# Editing a minibinder against XisI

The target is the bacterial protein XisI.

Target sequence: MDRIAKYREIVQKVVREYATHKPYHGQIDIGTIIDSERDRYLVLQVGWDEVRRVHGCTVHIDIISDKVWIQYDGSSYPVAEALMEAGIPREDIVLGFHPENLRQYTGFAVS

Starting binder sequence: MSLEELIKEAEEKLKENMSEAYFIEAFYKIAEEALFNTTDKELIEKAIKVLVKIYDRLMHLNPGFKDSEDGILVMKYLQALDKKFNQ

The two are predicted to dock like this:
Amino acid sequence: MDRIAKYREIVQKVVREYATHKPYHGQIDIGTIIDSERDRYLVLQVGWDEVRRVHGCTVHIDIISDKVWIQYDGSSYPVAEALMEAGIPREDIVLGFHPENLRQYTGFAVS
Amino acid sequence: MSLEELIKEAEEKLKENMSEAYFIEAFYKIAEEALFNTTDKELIEKAIKVLVKIYDRLMHLNPGFKDSEDGILVMKYLQALDKKFNQ
């Protein structure tokens, strides 16, 4: 299995695992959006906490130019840690939620 | 506390379950010391590295942090420090 196919398997596993962590309060549906053709992977929540509308992405991972980009991480357990634990090396992970000029300070890939 | 001591403390506390309020205060103490009272370029870089880790932790503690008043100000400090480091 080539490296990118392995990363797709890891990323899908990670987003599915993160989608199992339901909020303690409210009537909230959590699911995944898995687009391996475009290499876009999301955890989406939709529902209500009393009268408050809950709608949004809690995790967004892209695979771009053979690297795994964390575009959004609203989770309590850092997605970067989960990806490394699953076997993706730090140099192949980009913290995409940082402006490019600040990525040099993260210890992850710049791009 | 010196900037070196502030950085070391923050690195230790990043391994612990500290509050959002703790990390906001730690951010400002380090950022202000690095921006206004430090000329050692290597130390400024170390400050930026720990400050980015603090920012990441704040995002995990509060996913809405980036759009808060503190989140906006924190990013302004990071950009100013990056500019200072690269001068």

All structures and binding effects described here are predicted by computer, and none has been measured in a laboratory.

1. Problem: Binder Val52, in helix 3, rests against target His98, while loop residue Lys66 has no lasting partner. What happens with isoleucine in place of Val52 and arginine in place of Lys66? Solution: The modelled interaction gets stronger, and this candidate becomes the incumbent. Ile52 meets target Tyr105, while Arg66 lies against target Phe97 and hydrogen-bonds to its backbone. Binder Met59 also reaches Phe97. The added reach probably helps, though neither edit can be credited alone.

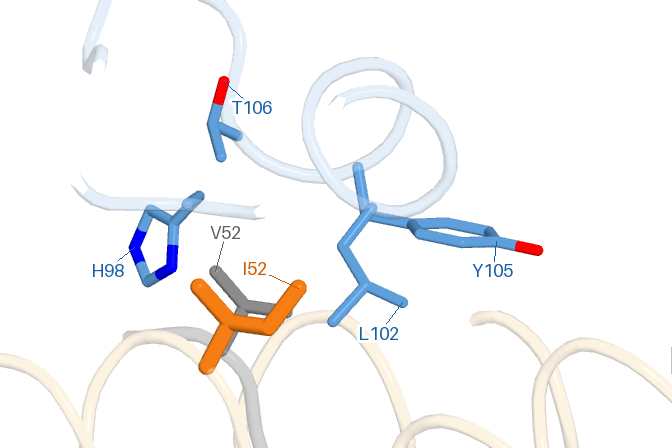
Isoleucine in place of Val52 near target His98 and Tyr105, with the old side chain gray, the new one orange and target residues blue. These views use one predicted model apiece and draw its polar contacts as dashes; the description keeps to bonds found in a majority of the models.

2. Problem: Binder Pro63 contacts target Gly74, Leu78 contacts target Leu102, and Asn86 grazes target Tyr105. What follows from valine in place of Pro63, lysine in place of Leu78 and methionine in place of Asn86? Solution: The candidate is far inferior by the score. It has no reliable bound arrangement, so contacts cannot explain why. A looser loop or a charge beside a hydrophobic target residue might contribute.

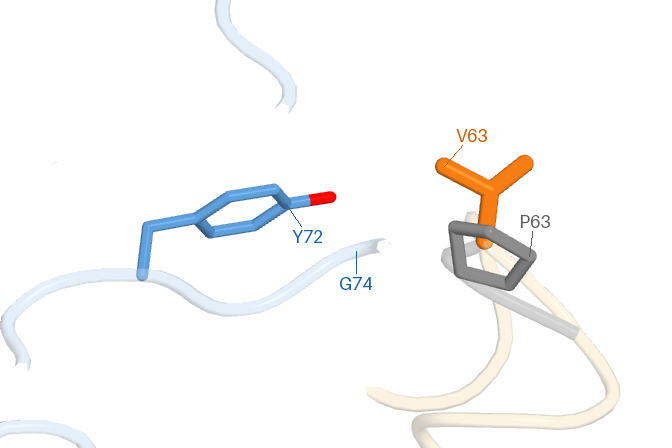
Valine in place of Pro63, overlaid on the incumbent's pose near target Tyr72 and Gly74.

3. Problem: In binder helix 4, Asp82 hydrogen-bonds to target Asn101 and Tyr105 and touches Leu102, while Phe85 leans on the same tyrosine. How do threonine in place of Asp82 and valine in place of Phe85 fare? Solution: They are expected to reduce affinity. Thr82 keeps only the Asn101 bond, and Val85 hardly reaches Tyr105. Losing hold of the tyrosine at both positions is the likely cost.

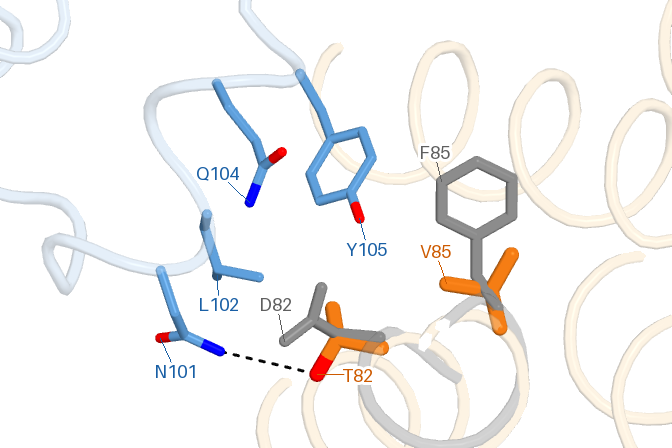
Threonine in place of Asp82 and valine in place of Phe85, beside target Asn101 and Tyr105.

4. Problem: Binder Asp56 hydrogen-bonds to target His98, His60 to the backbone of target Ser75, and Asp82 to target Asn101 and Tyr105. What about tyrosine in place of Asp56, threonine in place of His60 and glutamine in place of Asp82? Solution: The modelled interaction gets much weaker. Tyr56 bonds to target Asp73 and the Ala80 backbone and spreads over Pro78, Leu95 and Phe97. However, Thr60 only skims the target, Gln82 makes contact without hydrogen bonds, and binder Arg66 loses its backbone bond. Broad new contact apparently cannot replace the original polar pairings.

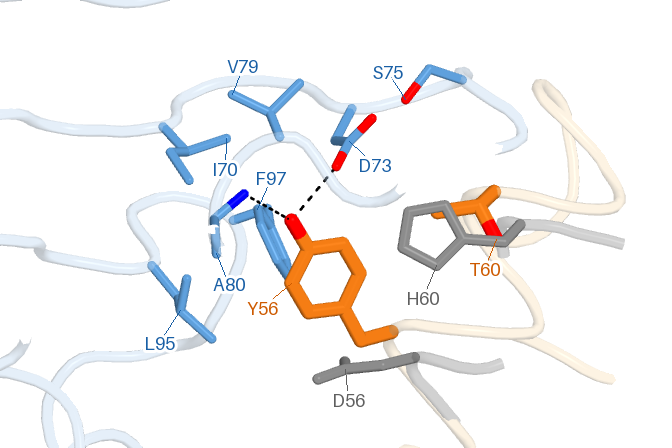
Tyrosine in place of Asp56 and threonine in place of His60, near target Asp73, Ser75, Ala80 and Phe97.

5. Problem: Binder Ile52 sits against target Tyr105, and Gln79 hydrogen-bonds to target Asn101. What is the effect of proline in place of Ile52 and glycine in place of Gln79? Solution: A large reduction in affinity is expected. The binder cannot be placed on the target with confidence. Proline lacks the backbone hydrogen a helix uses and glycine is very flexible, so helices 3 and 4 may be destabilized.

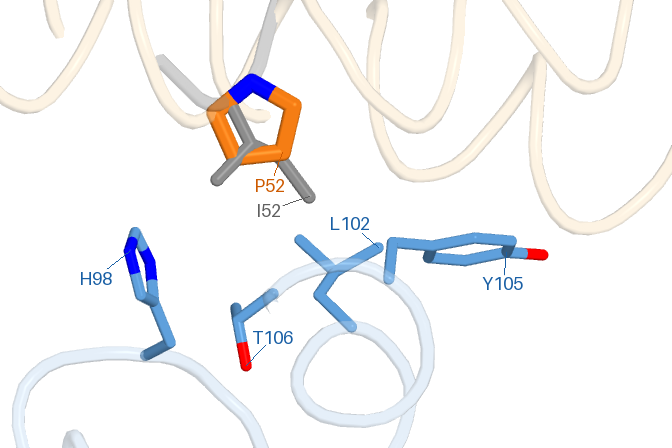
Proline in place of Ile52, overlaid on the incumbent's pose near target His98 and Tyr105.

6. Problem: Binder Glu45, in helix 3, lies along target Tyr105, and Gln79 bonds to target Asn101. How does the design respond to arginine in place of Glu45 and serine in place of Gln79? Solution: By the score, it is far inferior. Arg45 only brushes target Gln104 and Tyr105, and Ser79 finds no stable partner. Serine is probably too short to reach Asn101, though the charge reversal at position 45 may also matter.

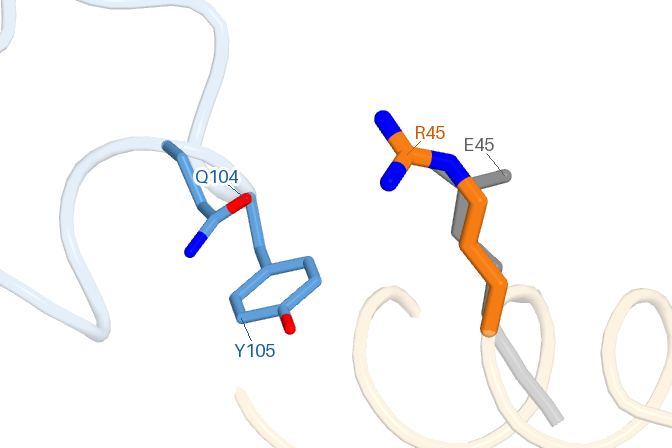
Arginine in place of Glu45, beside target Gln104 and Tyr105.

7. Problem: Binder Asp67 and Val74 have no regular contact with the target, while Phe85 rests on target Tyr105. What comes of glutamate in place of Asp67, glutamine in place of Val74 and histidine in place of Phe85? Solution: The edits are expected to enhance affinity, and all three enter the incumbent. His85 hydrogen-bonds to Tyr105, while Glu67 and Gln74 remain unengaged. Binder Ile52 gains target His98 and His60 gains target Ser76, though Pro63 slips from target Gly74. A polar ring plausibly suits the tyrosine, but its effect is not isolated.

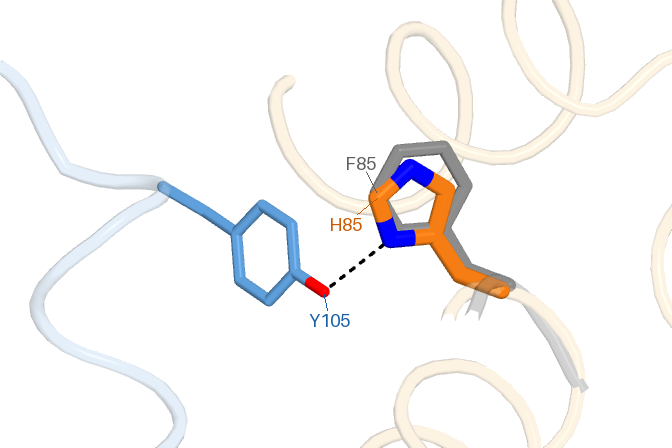
Histidine in place of Phe85, beside target Tyr105.

8. Problem: Along binder helix 3, Ile48 touches target Tyr105, Met59 touches target Phe97, and His60 nestles among target Asp73, Ser75, Ser76 and Pro78. What do valine in place of Ile48, tyrosine in place of Met59 and lysine in place of His60 do? Solution: They make the modelled interaction much weaker. Val48 retains its contact, Tyr59 bonds to target Tyr72, and Lys60 keeps the Ser75 bond and forms a salt bridge with Asp73. These gains seem outweighed by lost packing: position 59 leaves Phe97, position 60 leaves Ser76 and Pro78, and binder Ile52 and Tyr55 leave target His98.

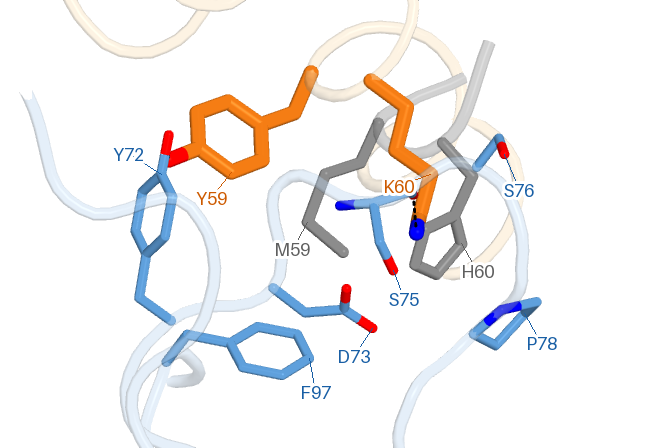
Lysine in place of His60 and tyrosine in place of Met59, near target Tyr72, Asp73, Ser75 and Phe97.

9. Problem: Binder Asp56 bonds to target His98, and Arg66 to the backbone of target Phe97. What happens with methionine in place of Asp56 and tyrosine in place of Arg66? Solution: Predicted affinity falls sharply. Met56 settles on target Leu95 and Tyr66 on target Tyr72, and both hydrogen bonds disappear. Nonpolar contact with neighboring residues looks like a poor substitute.

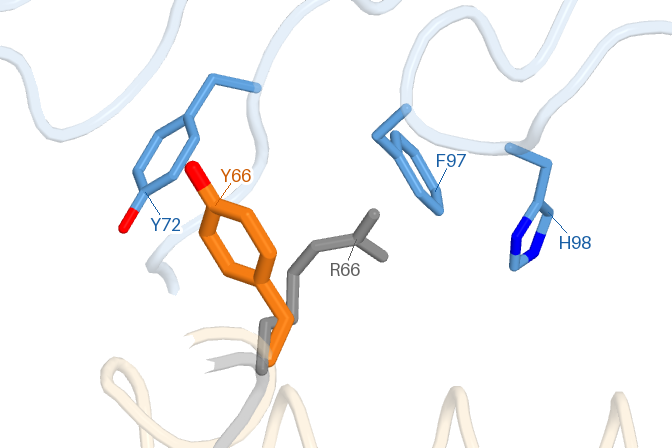
Tyrosine in place of Arg66, near target Tyr72, Phe97 and His98.

10. Problem: Binder Met59 contacts target Phe97, His60 bonds to the target's Ser75 backbone, and Asp82 bridges target Asn101 and Tyr105. How do asparagine in place of Met59, leucine in place of His60 and alanine in place of Asp82 compare? Solution: This candidate is inferior by the score. Leu60 fits against target Ser76, Tyr77 and Pro78, but Asn59 and Ala82 scarcely meet the target. Leucine and alanine side chains cannot hydrogen-bond, which probably explains part of the loss.

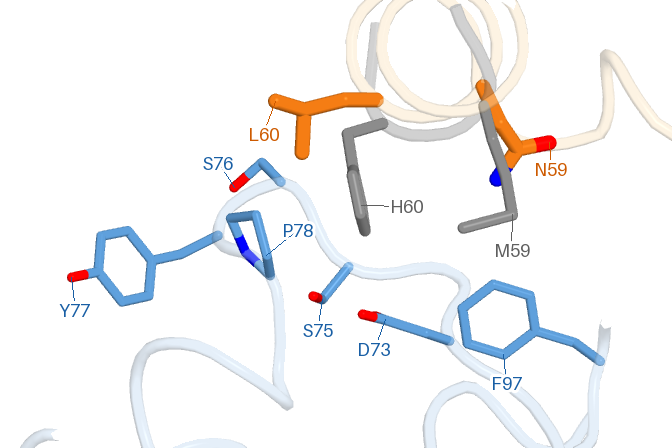
Leucine in place of His60 and asparagine in place of Met59, near target Asp73, Ser76, Tyr77 and Pro78.

11. Problem: In the binder's loop, Pro63 now only grazes target Tyr72 and Gly74, while Arg66 holds target Phe97. What results from arginine in place of Pro63 and lysine in place of Arg66? Solution: The modelled interaction is essentially unchanged, and the incumbent stays. Arg63 lies against Gly74 and bonds to its backbone, while Lys66 nearly lets go of Phe97. One backbone bond may compensate for the other.

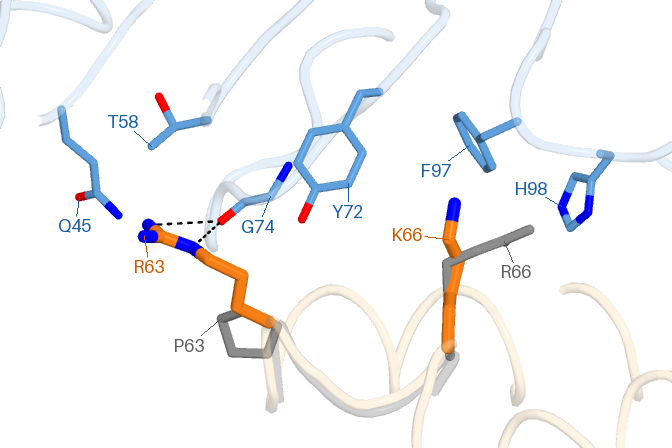
Arginine in place of Pro63 and lysine in place of Arg66, near target Tyr72, Gly74 and Phe97.

12. Problem: Binder Asp56 pairs with target His98, and Arg66 with target Phe97. What about serine in place of Asp56 and tyrosine in place of Arg66? Solution: The pair is expected to reduce affinity greatly. Ser56 still bonds to His98, Tyr66 moves to target Tyr72, and binder His60 loses target Ser76. A neutral hydroxyl may be a poorer partner than a carboxylate, but Tyr66, shared with candidate 9, could also be responsible.

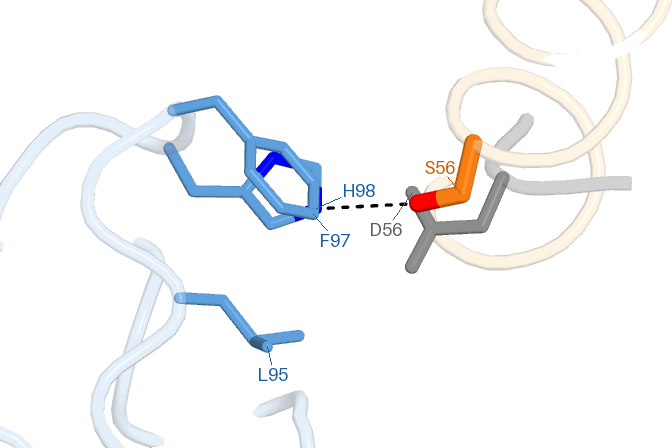
Serine in place of Asp56, near target Leu95, Phe97 and His98.

13. Problem: Binder Met59 leans on target Phe97, while Gly64 in the loop and Gly71 in helix 4 have no consistent target partner. What follows from lysine in place of both Met59 and Gly64, with alanine in place of Gly71? Solution: The modelled interaction gets far weaker. Lys59 only skims target Phe97 and His98, and Lys64 and Ala71 stay unengaged. Binder Arg66 shifts its bond to the target's Asp73 backbone. Losing methionine's hydrophobic contact may hurt, and replacing the glycines may strain the binder's fold.

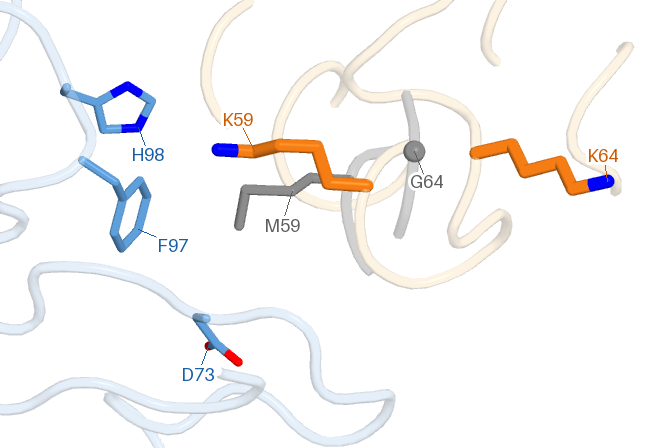
Lysine in place of both Met59 and Gly64, with target Asp73, Phe97 and His98.

14. Problem: Binder Ile48 touches target Tyr105, His85 hydrogen-bonds to that tyrosine, and Asp56 bonds to target His98. How does methionine in place of both Ile48 and Asp56 fare, with leucine in place of His85? Solution: The score puts this candidate far below the incumbent. Met48 and Leu85 contact Tyr105 and Met56 contacts target Leu95, but both hydrogen bonds vanish. Binder Ile52 and Tyr55 also leave His98, so abandoning that histidine is a likely contributor.

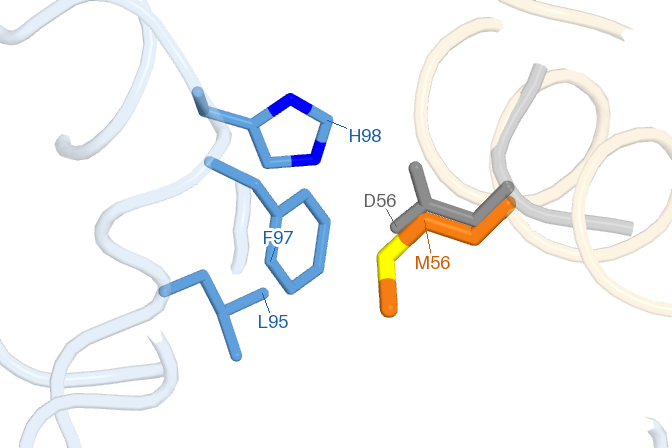
Methionine in place of Asp56, near target Leu95, Phe97 and His98.

15. Problem: Binder Lys49, Tyr55 and Leu78 rest on target Tyr105, His98 and Leu102, respectively. What is the effect of isoleucine in place of Lys49, tryptophan in place of Tyr55 and alanine in place of Leu78? Solution: Expected affinity is about the same, so the edits are not kept. Ile49 and Trp55 preserve the old contacts, Ala78 hardly reaches Leu102, and binder Arg66 swings from target Phe97 to Tyr72 and Asp73. These positions seem tolerant, although gains and losses could be cancelling.

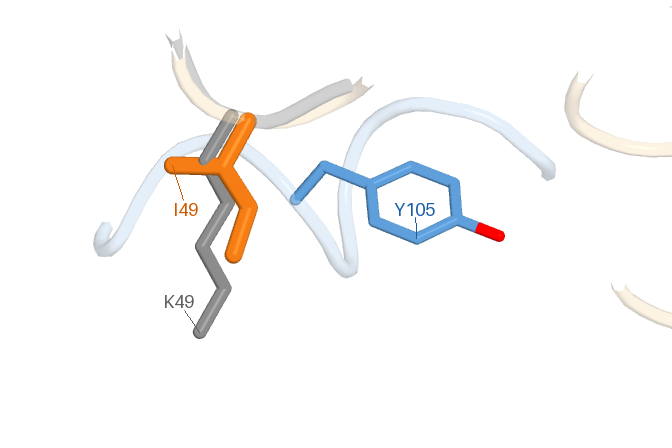
Isoleucine in place of Lys49, beside target Tyr105.

16. Problem: Binder Glu45 touches target Tyr105, Gln79 bonds to target Asn101, and Asp82 bonds to both. What comes of aspartate in place of Glu45, glycine in place of Gln79 and leucine in place of Asp82? Solution: The result is a much weaker modelled interaction. Asp45 keeps its contact, Gly79 disengages, and Leu82 covers target Asn101, Leu102 and Tyr105 without bonding. The missing hydrogen bonds probably matter, and glycine may also loosen helix 4.

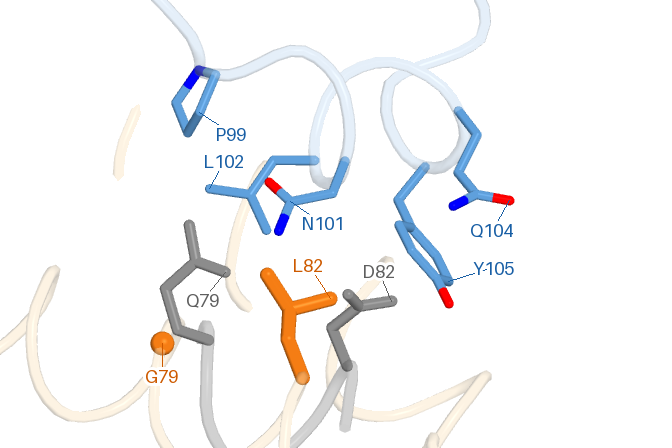
Leucine in place of Asp82 and glycine in place of Gln79, near target Asn101, Leu102 and Tyr105.

The best design overall is candidate 7, which carries Ile52 and Arg66 from candidate 1 and adds Glu67, Gln74 and His85. It is far superior to the start by the score, and its interface is predicted with confidence.

Final binder sequence: MSLEELIKEAEEKLKENMSEAYFIEAFYKIAEEALFNTTDKELIEKAIKVLIKIYDRLMHLNPGFRESEDGILQMKYLQALDKKHNQ

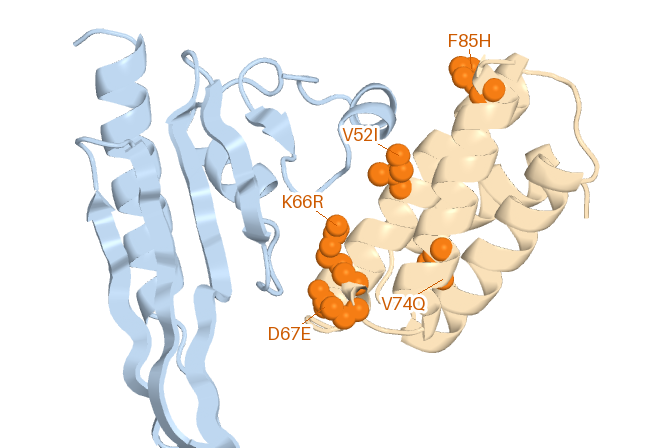
The final complex, with the target pale blue, the binder pale orange and side chains that differ from the start as orange spheres.

The predictions favor a binder that combines close packing with hydrogen bonds. Binder Glu45, Ile48, Lys49 and Ile52 offer carbon-rich surface to target Tyr105. Ile52 and an aromatic ring at binder position 55 cover target His98, while hydrophobic Met59 meets target Phe97 and Met75 meets target Pro99 and Leu102.

The favored polar side chains on the binder are aspartate at 56 for target His98, histidine at 60 for the target's Ser75 loop, glutamine at 79 and aspartate at 82 for target Asn101, and histidine at 85, which joins Asp82 in bonding to Tyr105. A loop arginine reaching the target's backbone also appears useful, though its exact partner can vary.

The predictions disfavor trading these hydrogen bonds for hydrophobic bulk, shortening Gln79, placing polar residues at 59 or tyrosine at 66, and introducing proline or glycine into the contacting helices. Every candidate combines edits, so these preferences for single positions remain inferences.